The starting design is a nanobody set against a CinA family protein from Gammaproteobacteria, possibly a single domain of it.

Target sequence: MQDIARNVVKNAINCKVNLSVAESCTGGLISKLITDIPGSSNCFSQGLVTYSDDAKTKLLGINTEDLLRFGAVSEFTAKKMAERVAKINNSDFSLAVTGIAGPTGGTVEKPVGTVWIAWGVKIQDKFALESELFVFSGDRNEIRNQSAIMALLGINERIKISKSV

Starting nanobody: QVQLQESGGGLVQAGGSLRLSCAVSGIIFSRAVLYWYRQAPGKQRELVAIILNKRNTYYADSAKGRFTISRDNTKNTVYLQMDNLKPEDTAVYYCNALYDDDEYWGQGTQVTVSS

Folding the sequences together gives this model.
């Protein structure tokens, strides 16, 4: 995990871009992995832990009716979290993670290990959102670690693509 | 004690294939995230592939379409099948396991691809 976070920070600093993170099921793990890297303050100033639906509304401004309609663990909510955290921090890149780390909280349709990850990218005057659904195996910590790995890999790929343009 | 032992490296001609193996002991292997990294002379260590479980894999751009990561939980072994090898693939290849919030490294195996 540390090598992945180091590459994110290095590429973000080299490209002179700012990152923002919104975390639910990962509980601040991604923000910790980023801030463990010396010099990360040059590309990262804010990670928000929006662990409850109320926190998603109060901190990110996500509409309560939309949370009830789509659920906290959904493509809509992950994309909205990534959009909102980037707007609040005026970031070039963002990521958001929302999911079911367990051991409880799963359903037949959204079993334990269901995680939505979203990435936001500022391209010229627009902000583009992409997302991916994962179903990770393992216990609570293992699901959170896998979520952090894929979120960091995804933001790093997007930083690298922007650099080549 | 946790131990990772890579094998299957060696000298191969360009266009050839190698299969790297990493035997892991001292952990519950089925719960580990397994990585392959490589480091060429004078370069930084780079990620090659990750296997989270049977269905969740990631490949670096340099590896996509040519390399395949797999795991055998009955043998506690992770594999890297490397096809259509190029001189640029010459490196020391490292196995890494993430288990119980700790990362463990193998000693590495040399892969040399001749033109």
């Amino acid at each position: 995990m540390q090598d992945i976070a180091r590459n994110v920070v290095k590429n973000a600093i080299n490209c002179k871009v700012n990152l923002s993170v919104a975390e639910s099921c990962t509980g601040g793990l991604i923000s910790k992995l980023i801030t463990d890297i010396p010099g990360s303050s040059n590309c990262f100033s804010q990670g928000l832990v929006t662990y409850s639906d109320d926190a998603k509304t109060k901190l990110l401004g996500i509409n309560t009716e939309d949370l009830l309609r789509f659920g906290a663990v959904s493509e809509f909510t992950a994309k909205k979290m990534a959009e909102r955290v980037a707007k609040i921090n005026n970031s070039d890149f963002s990521l958001a993670v929302t999911g079911i780390a367990g051991p409880t909280g799963g359903t037949v349709e959204k079993p334990v290990g269901t995680v939505w990850i979203a990435w936001g990218v500022k391209i010229q005057d627009k902000f583009a959102l992409e997302s991916e659904l994962f179903v990770f195996s393992g216990d609570r910590n293992e699901i959170r670690n896998q979520s952090a790995i894929m979120a960091l890999l995804g933001i790093n790929e997007r930083i690298k693509i922007s650099k080549s343009v | 004690q946790v131990q990772l032992q890579e094998s299957g490296g060696g000298l191969v001609q360009a266009g050839g294939s190698l299969r790297l193996s990493c035997a892991v002991s001292g952990i519950i292997f089925s719960r580990a995230v397994l990585y392959w990294y490589r480091q060429a002379p004078g370069k930084q260590r780079e990620l090659v592939a990750i296997i989270l479980n049977k269905r969740n894999t990631y490949y670096a751009d340099s590896a996509k379409g040519r390399f395949t990561i797999s795991r055998d939980n009955t043998k506690n072994t992770v594999y890297l099948q490397m096809d259509n090898l190029k001189p640029e693939d010459t490196a020391v290849y490292y196995c890494n396991a993430l288990y119980d919030d700790d990362e463990y490294w193998g000693q590495g195996t040399q892969v040399t691809v001749s033109s």

Residues are numbered sequentially along each chain, not by an antibody scheme. Every structure and every change in binding described here is computed, not measured.

The nanobody lies across two helical stretches of the target and an adjoining loop. In CDR1, Arg31 forms salt bridges with the target's Asp139 and Glu142. CDR2 brings Ile50, Leu52 and Tyr58 to a largely nonpolar patch around the target's Phe136, Met150 and Leu153. CDR3 reaches the target's Met1, Asn141 and Asn145. From the framework, Gln44 and Arg45 meet the target's Lys10 and Asp3, while Asp61 sits near a like charge, the target's Glu157.

Each step mutates the parent, meaning the best design so far, and is judged against it.

## Step 1: Asn56→Tyr + Tyr58→Lys + Asp101→His

Asn56 grazes the target's Phe134, Val135 and Phe136. Tyr58 rests on the target's Leu153 and hydrogen-bonds to its Glu157, and Asp101 hydrogen-bonds to the target's Asn141 and Asn145. The combination is likely to be highly detrimental to binding, and the parent stays. The variant cannot be placed reliably. Losing the aromatic ring or the carboxylate could each be costly, but the effects cannot be separated.

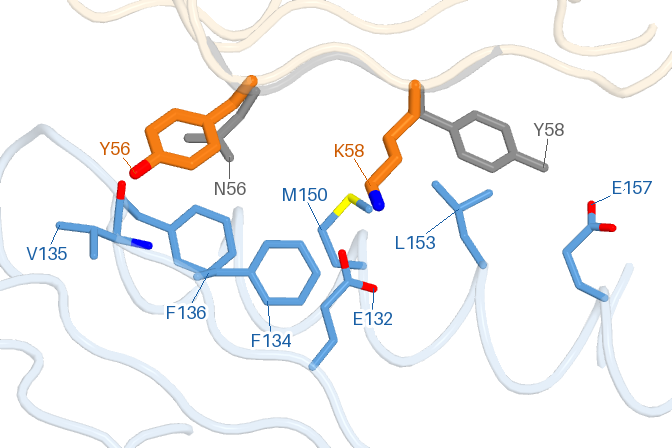
Tyr58→Lys and Asn56→Tyr laid onto the parent's pose, with old side chains gray, new ones orange and target residues, including Phe134, Phe136, Leu153 and Glu157, blue. Only one of the repeated predictions is pictured each time, with dashes for its possible hydrogen bonds; the text goes by what most predictions agree on, which may be fewer bonds.

## Step 2: Leu52→Asp + Leu98→Phe

Leu52 nestles against the target's Phe136, Gln146 and Met150, and Leu98 against its Met1. The predicted consequence is greatly weakened binding, so neither mutation is kept. No dependable pose emerges. A carboxylate is expensive to bury among nonpolar groups, which makes Asp52 a plausible culprit, though Phe98 may also crowd its site.

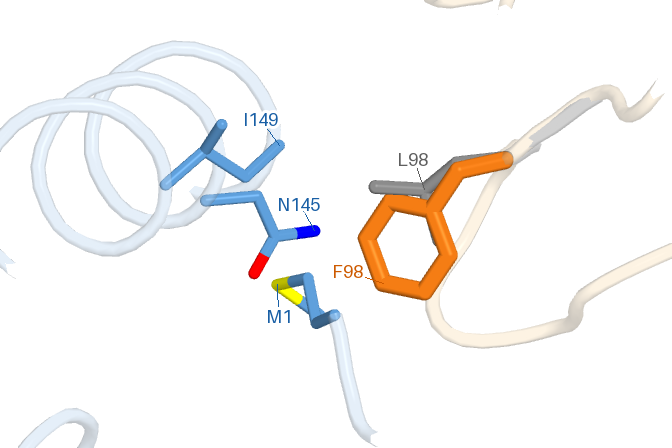
Leu98→Phe laid onto the parent's pose, beside the target's Met1, Asn145 and Ile149.

## Step 3: Val33→Leu + Tyr58→Phe

Val33 in CDR1 lightly contacts the target's Gln146 and Ile149, while Tyr58 engages its Leu153 and Glu157. The pair is a probable severe impairment and is dropped. The variant's position on the target is uncertain. Phenylalanine lacks the hydroxyl that can bond to the glutamate, and leucine needs more room than valine; either might matter.

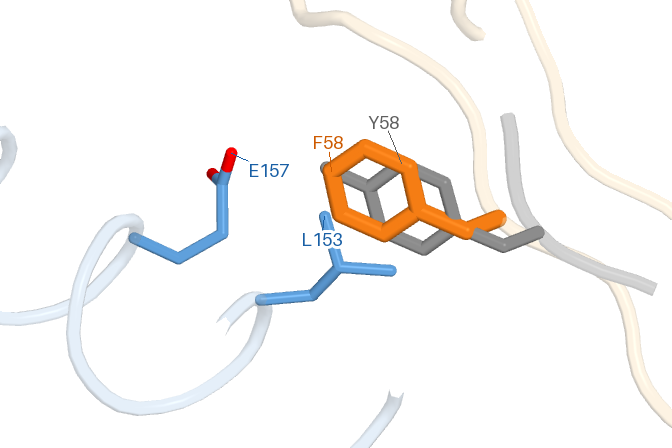
Tyr58→Phe with the target's Leu153 and Glu157.

## Step 4: Tyr35→Asp + Leu52→Pro + Tyr58→Trp

Tyr35 skims the target's Met1, Ile4 and Ile149, and Leu52 and Tyr58 cover the nonpolar patch. This variant is thought to be far less able to bind, and the parent stands. With no trustworthy pose, only general chemistry offers a guide: Asp35 puts charge near greasy side chains, and Pro52 constrains the backbone. The result says little about any one mutation.

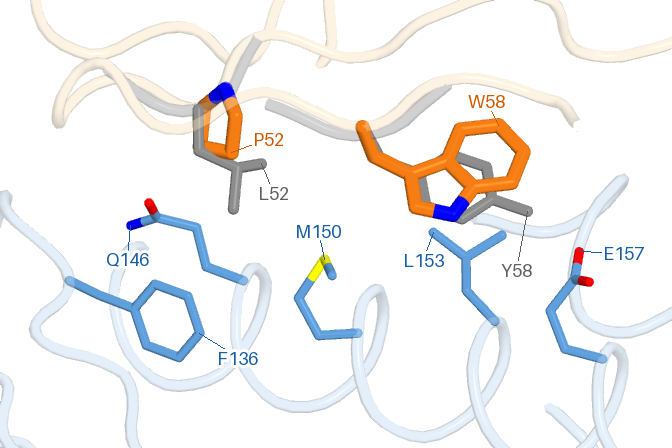
Tyr58→Trp and Leu52→Pro laid onto the parent's pose, with the target's Phe136, Gln146, Met150, Leu153 and Glu157.

## Step 5: Ile50→Val + Tyr99→Trp

Ile50 leans on the target's Leu153, whereas Tyr99 in CDR3 has no lasting contact with the target. The prediction is enhanced binding, and the variant becomes the parent. Val50 only brushes that leucine, and Trp99 still makes no steady contact. The contacts do not explain the gain, and neither mutation can be credited alone.

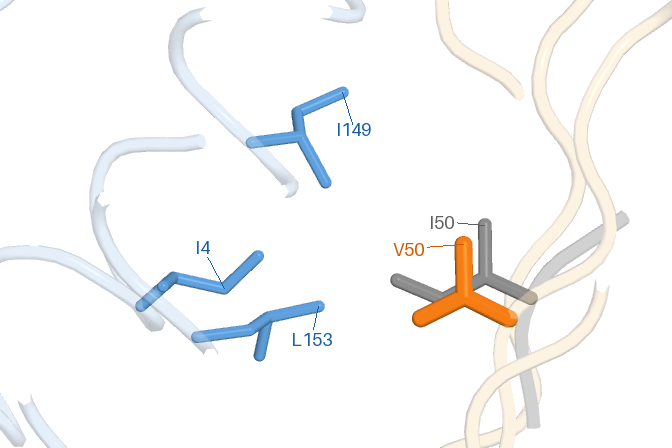
Ile50→Val with the target's Ile4, Ile149 and Leu153.

## Step 6: Glu103→Leu

Glu103 in CDR3 hydrogen-bonds to the backbone of the target's Met1. Leucine here is likely to be very harmful to binding and is not retained. The complex no longer takes a well-defined arrangement. A hydrocarbon side chain cannot accept a hydrogen bond, so this single mutation suggests that the polar link to the target's N-terminus matters.

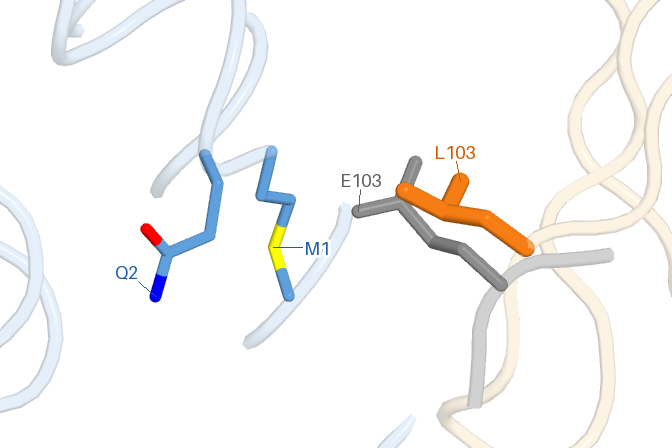
Glu103→Leu with the target's Met1 and Gln2.

## Step 7: Arg31→Asn + Tyr35→Phe

Arg31 pairs with the target's Asp139 and Glu142, and Tyr35 sits loosely by its Met1, Ile4 and Ile149. The expected consequence is weakened binding, leaving the parent in place. Asn31 still lies against the target's Glu142 but forms no salt bridge, and Phe35 keeps light contact with the isoleucines. Loss of positive charge beside an acidic site is the likelier cause.

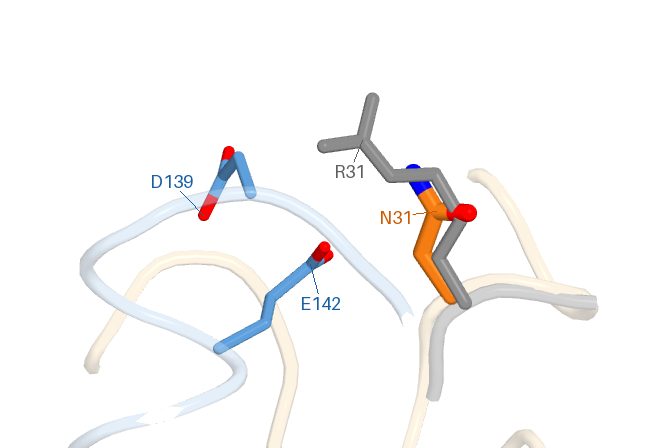
Arg31→Asn with the target's Asp139 and Glu142.

## Step 8: Tyr58→Trp

In the current parent, Tyr58 rests on the target's Leu153 without a steady bond to its Glu157. Tryptophan is a probable improvement and is carried forward. Trp58 spreads over the target's Met150, Leu153 and Glu157 and hydrogen-bonds to the glutamate, while framework Leu47 gains contact with the target's Ile4. The indole seems to suit a nonpolar surface with an acidic rim, offering both a broad face and a donor. Its companions probably masked this benefit in step 4.

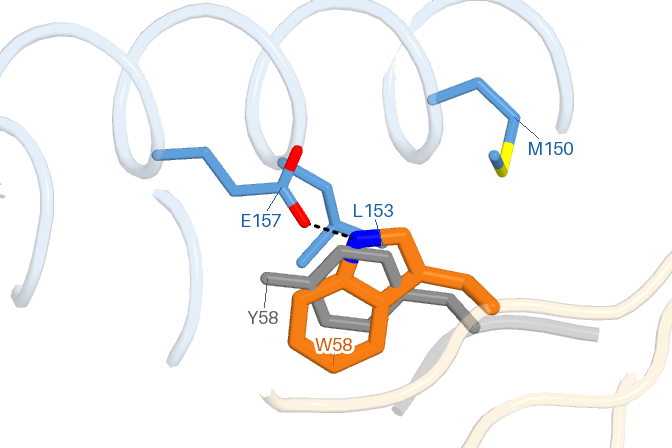
Tyr58→Trp with the target's Met150, Leu153 and Glu157.

## Step 9: Asn56→Ser

Asn56 in CDR2 makes glancing contact with the target's strand residues Phe134 and Val135. The serine variant is thought to be less able to bind and is set aside. Ser56 has no persistent contact with the target. The shorter side chain apparently falls short of the strand, suggesting that even a light touch can contribute.

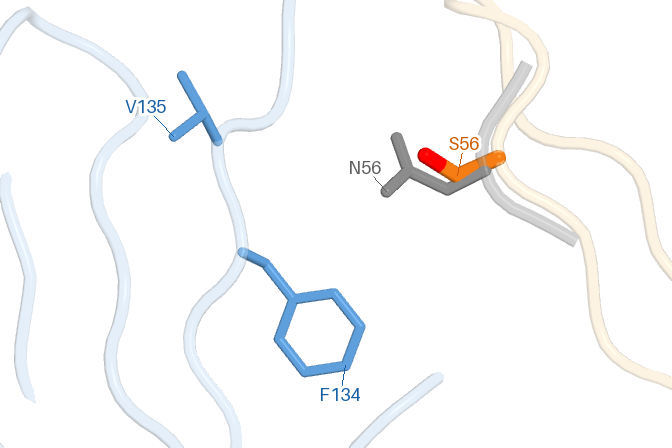
Asn56→Ser with the target's Phe134 and Val135.

## Step 10: Tyr59→Leu + Glu103→Gly

Tyr59 just reaches the target's Glu157, and Glu103 bonds to the backbone of its Met1. The prediction is sharply reduced binding, so the parent is unchanged. Leu59 keeps the same marginal contact, but Gly103 loses hold of the target. Together with step 6, this points to the missing glutamate, although Leu59 may contribute.

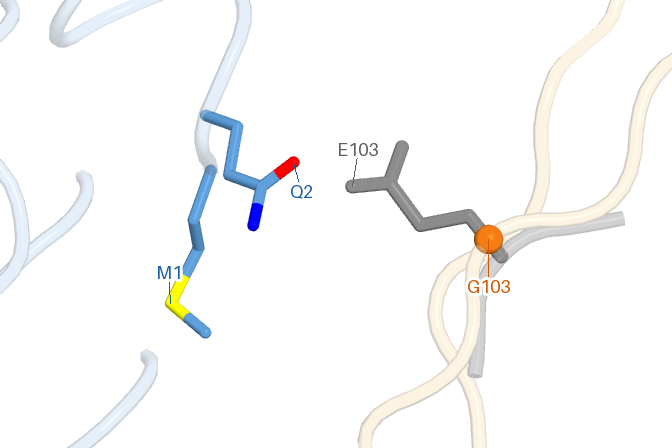
Glu103→Gly with the target's Met1 and Gln2.

## Step 11: Trp58→Met

Trp58 covers the target's Met150, Leu153 and Glu157 and donates a hydrogen bond to the last. Methionine is likely to be strongly detrimental to binding, and tryptophan stays. The variant finds no convincing pose. Methionine is nonpolar but has neither a flat ring nor a donor, so hydrophobicity alone appears insufficient here.

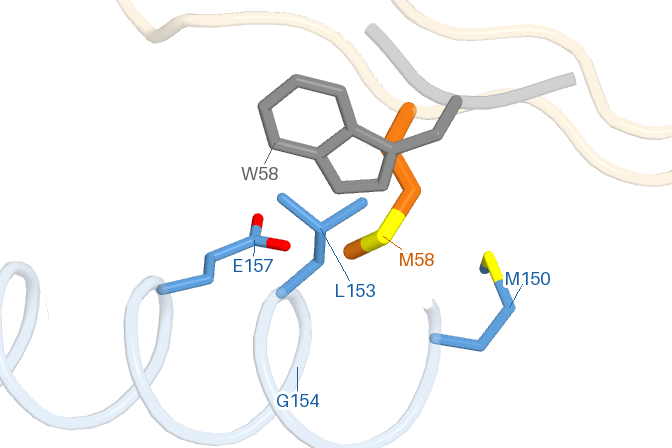
Trp58→Met with the target's Met150, Leu153, Gly154 and Glu157.

## Step 12: Arg31→Met + Leu52→Phe + Tyr59→Glu

Arg31 holds the target's acidic pair, Leu52 fits against its Phe136, Gln146 and Met150, and Tyr59 grazes its Glu157. The predicted consequence is much weaker binding, and the set is discarded. The pose is unresolved. Each mutation has a possible cost: Met31 removes a complementary charge, Phe52 adds bulk, and Glu59 brings acid near acid.

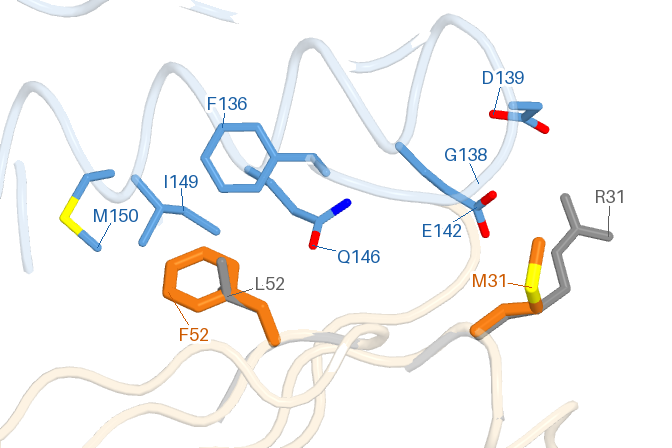
Leu52→Phe and Arg31→Met with target residues including Phe136, Asp139, Glu142, Gln146 and Met150.

## Step 13: Val33→Ile + Val50→Ile + Lys54→Arg

Val33 now presses on the target's Gln146, Val50 brushes its Leu153, and Lys54 in CDR2 lies against its Ser137. These conservative mutations are a probable major impairment and are not kept. Ile33 retains its contact, Ile50 lightly meets the target's Ile149 and Leu153, and Arg54 leaves the serine. Such modest shifts do not account for so large a predicted loss.

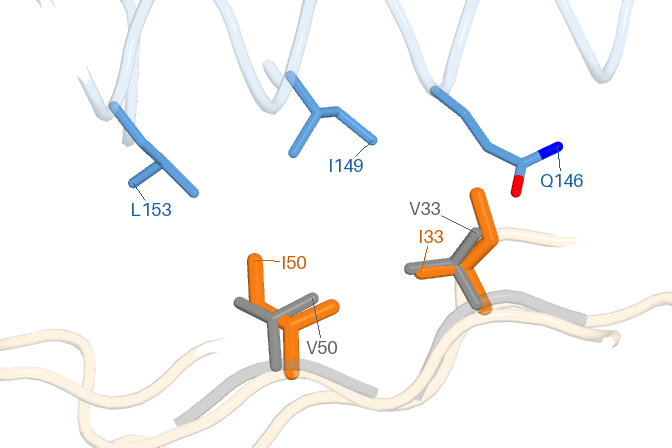
Val33→Ile and Val50→Ile with the target's Gln146, Ile149 and Leu153.

## Step 14: Arg31→Ser + Leu98→Tyr

Arg31 bridges to the target's Asp139 and Glu142, and Leu98 abuts its Met1. The variant is thought to be much less able to bind, and the parent remains. No reliable complex is obtained. Serine cannot replace the salt bridges, and an aromatic ring may fit poorly at position 98, though here, as in step 2, it is not tested alone.

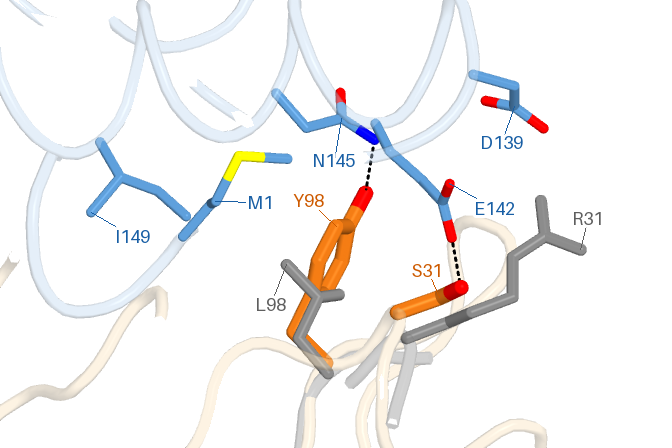
Leu98→Tyr and Arg31→Ser with the target's Met1, Asp139, Glu142, Asn145 and Ile149.

## Step 15: Arg55→Val

Arg55 in CDR2 makes no consistent contact with the target. The prediction for valine is enhanced binding, and this variant becomes the parent. Val55 does not engage the target either, and the binder's Val33 loses its close contact with the target's Gln146. The contacts leave the gain unexplained; an effect on loop shape is one possibility.

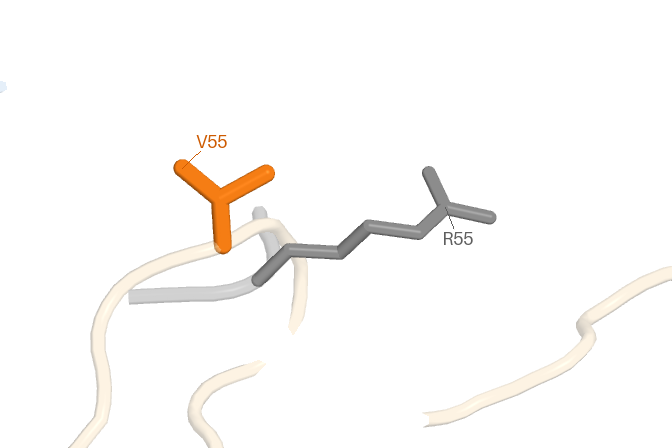
Arg55→Val, with no target residue near enough to be drawn.

## Step 16: Arg31→Gly + Asn53→Val + Lys54→Leu

Arg31 pairs with the target's acidic site. Asn53 hydrogen-bonds to the side chain and backbone of the target's Ser137 and, through its own backbone, to the target's Gln146. Lys54 lies against the same serine. The combination is likely to be very damaging to binding and is dropped. Gly31 scarcely reaches the target's Glu142. Val53 trades its bonds to the serine for nonpolar contact while keeping the backbone bond, and Leu54 stays on the serine. The lost salt bridges are again a leading suspect.

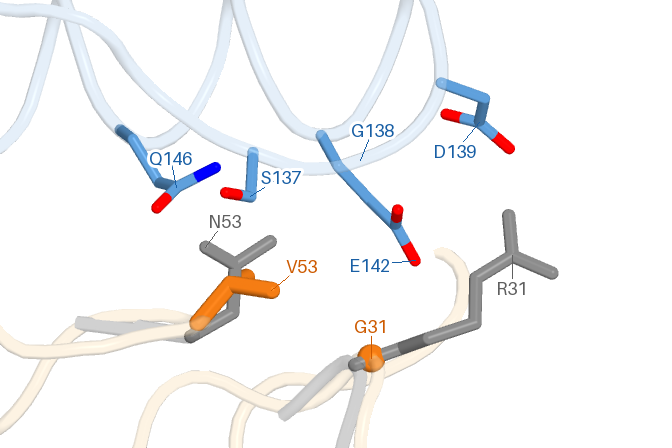
Asn53→Val and Arg31→Gly with the target's Ser137, Asp139, Glu142 and Gln146.

## Step 17: Lys54→Gln

Lys54 rests against the target's Ser137. The expected consequence is roughly preserved binding, and the parent keeps its lysine. Gln54 has no steady contact, and the binder's Asn53 loses its hydrogen bonds to that serine. These interactions therefore seem to contribute little on balance, perhaps because water can replace them.

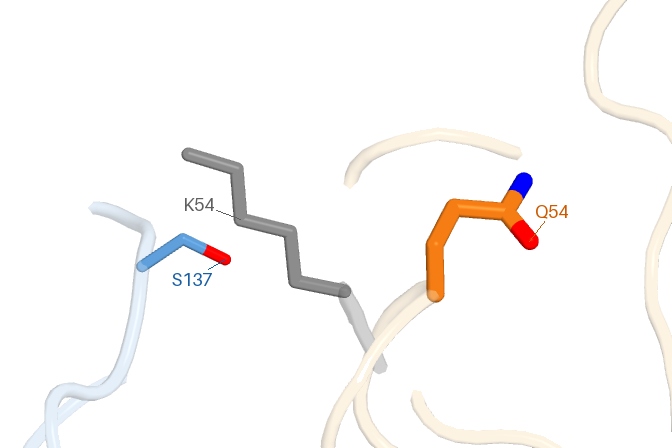
Lys54→Gln with the target's Ser137.

## Step 18: Arg31→Lys + Tyr35→Phe + Asn53→Leu

Arg31 pairs with the target's Asp139 and Glu142, Tyr35 skims its Met1, Ile4 and Ile149, and Asn53 bonds to its Ser137 and Gln146. The set is a probable improvement and is adopted. Lys31 preserves the salt bridges, and Phe35 stays lightly on the isoleucines. Leu53 settles against the target's Ser137, Glu142 and Gln146, keeping the backbone bond to the glutamine. Broader packing with the charge intact may explain the gain, but no mutation is isolated.

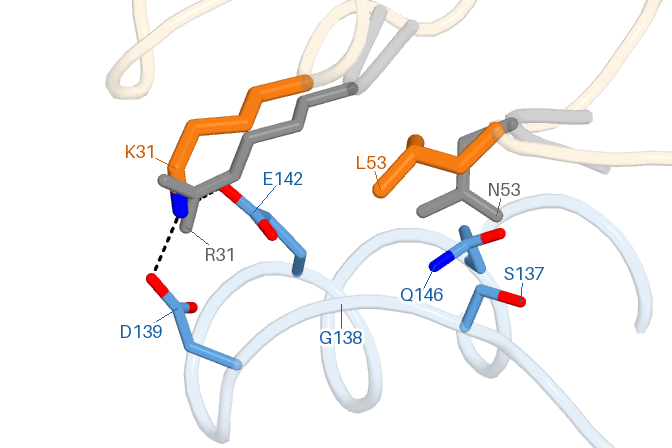
Asn53→Leu and Arg31→Lys with the target's Ser137, Asp139, Glu142 and Gln146.

## The resulting design

The best design carries Arg31→Lys + Tyr35→Phe + Ile50→Val + Asn53→Leu + Arg55→Val + Tyr58→Trp + Tyr99→Trp. It is predicted to bind far better than the starting nanobody, with a confidently modelled interface.

Final nanobody: QVQLQESGGGLVQAGGSLRLSCAVSGIIFSKAVLFWYRQAPGKQRELVAVILLKVNTWYADSAKGRFTISRDNTKNTVYLQMDNLKPEDTAVYYCNALWDDDEYWGQGTQVTVSS

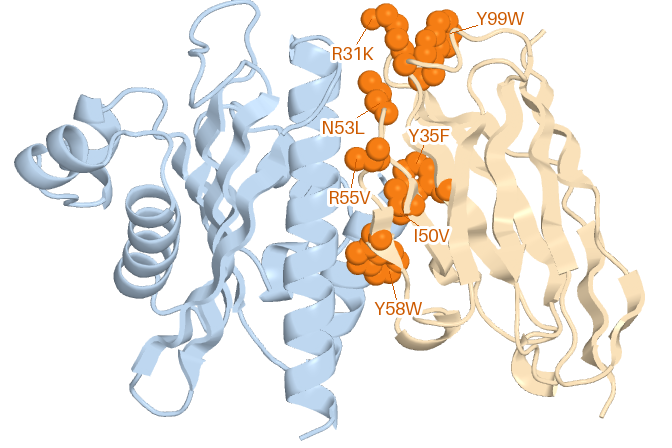
The whole final complex, with the target pale blue, the binder pale orange and the side chains that differ from the start as orange spheres.

## What this target wants

The predictions favor a positive side chain at binder position 31, facing the target's Asp139 and Glu142. Arginine and lysine both serve, and every variant with a neutral residue there fares worse, though always with other mutations. Single mutations support tryptophan at 58, over the target's Met150, Leu153 and Glu157, glutamate at 103, bonding to the target's N-terminal backbone, and asparagine over serine at 56. Valine at 55 is favored for reasons the contacts do not reveal.

Leucines at 52, 53 and 98 supply packing in the best model, and Asp101 bonds to the target's Asn141 and Asn145. The framework also takes part, with Tyr37 and Arg45 at the target's Asp3, Gln44 at its Lys10 and Leu47 at its Ile4.

The predictions argue against removing the charge at 31, replacing the indole at 58 with a flexible chain, or losing the hydrogen-bond acceptor at 103. On weaker evidence from combined mutations, they also discourage aspartate, proline or phenylalanine at 52, aromatic rings at 98 and side chains larger than valine at 33.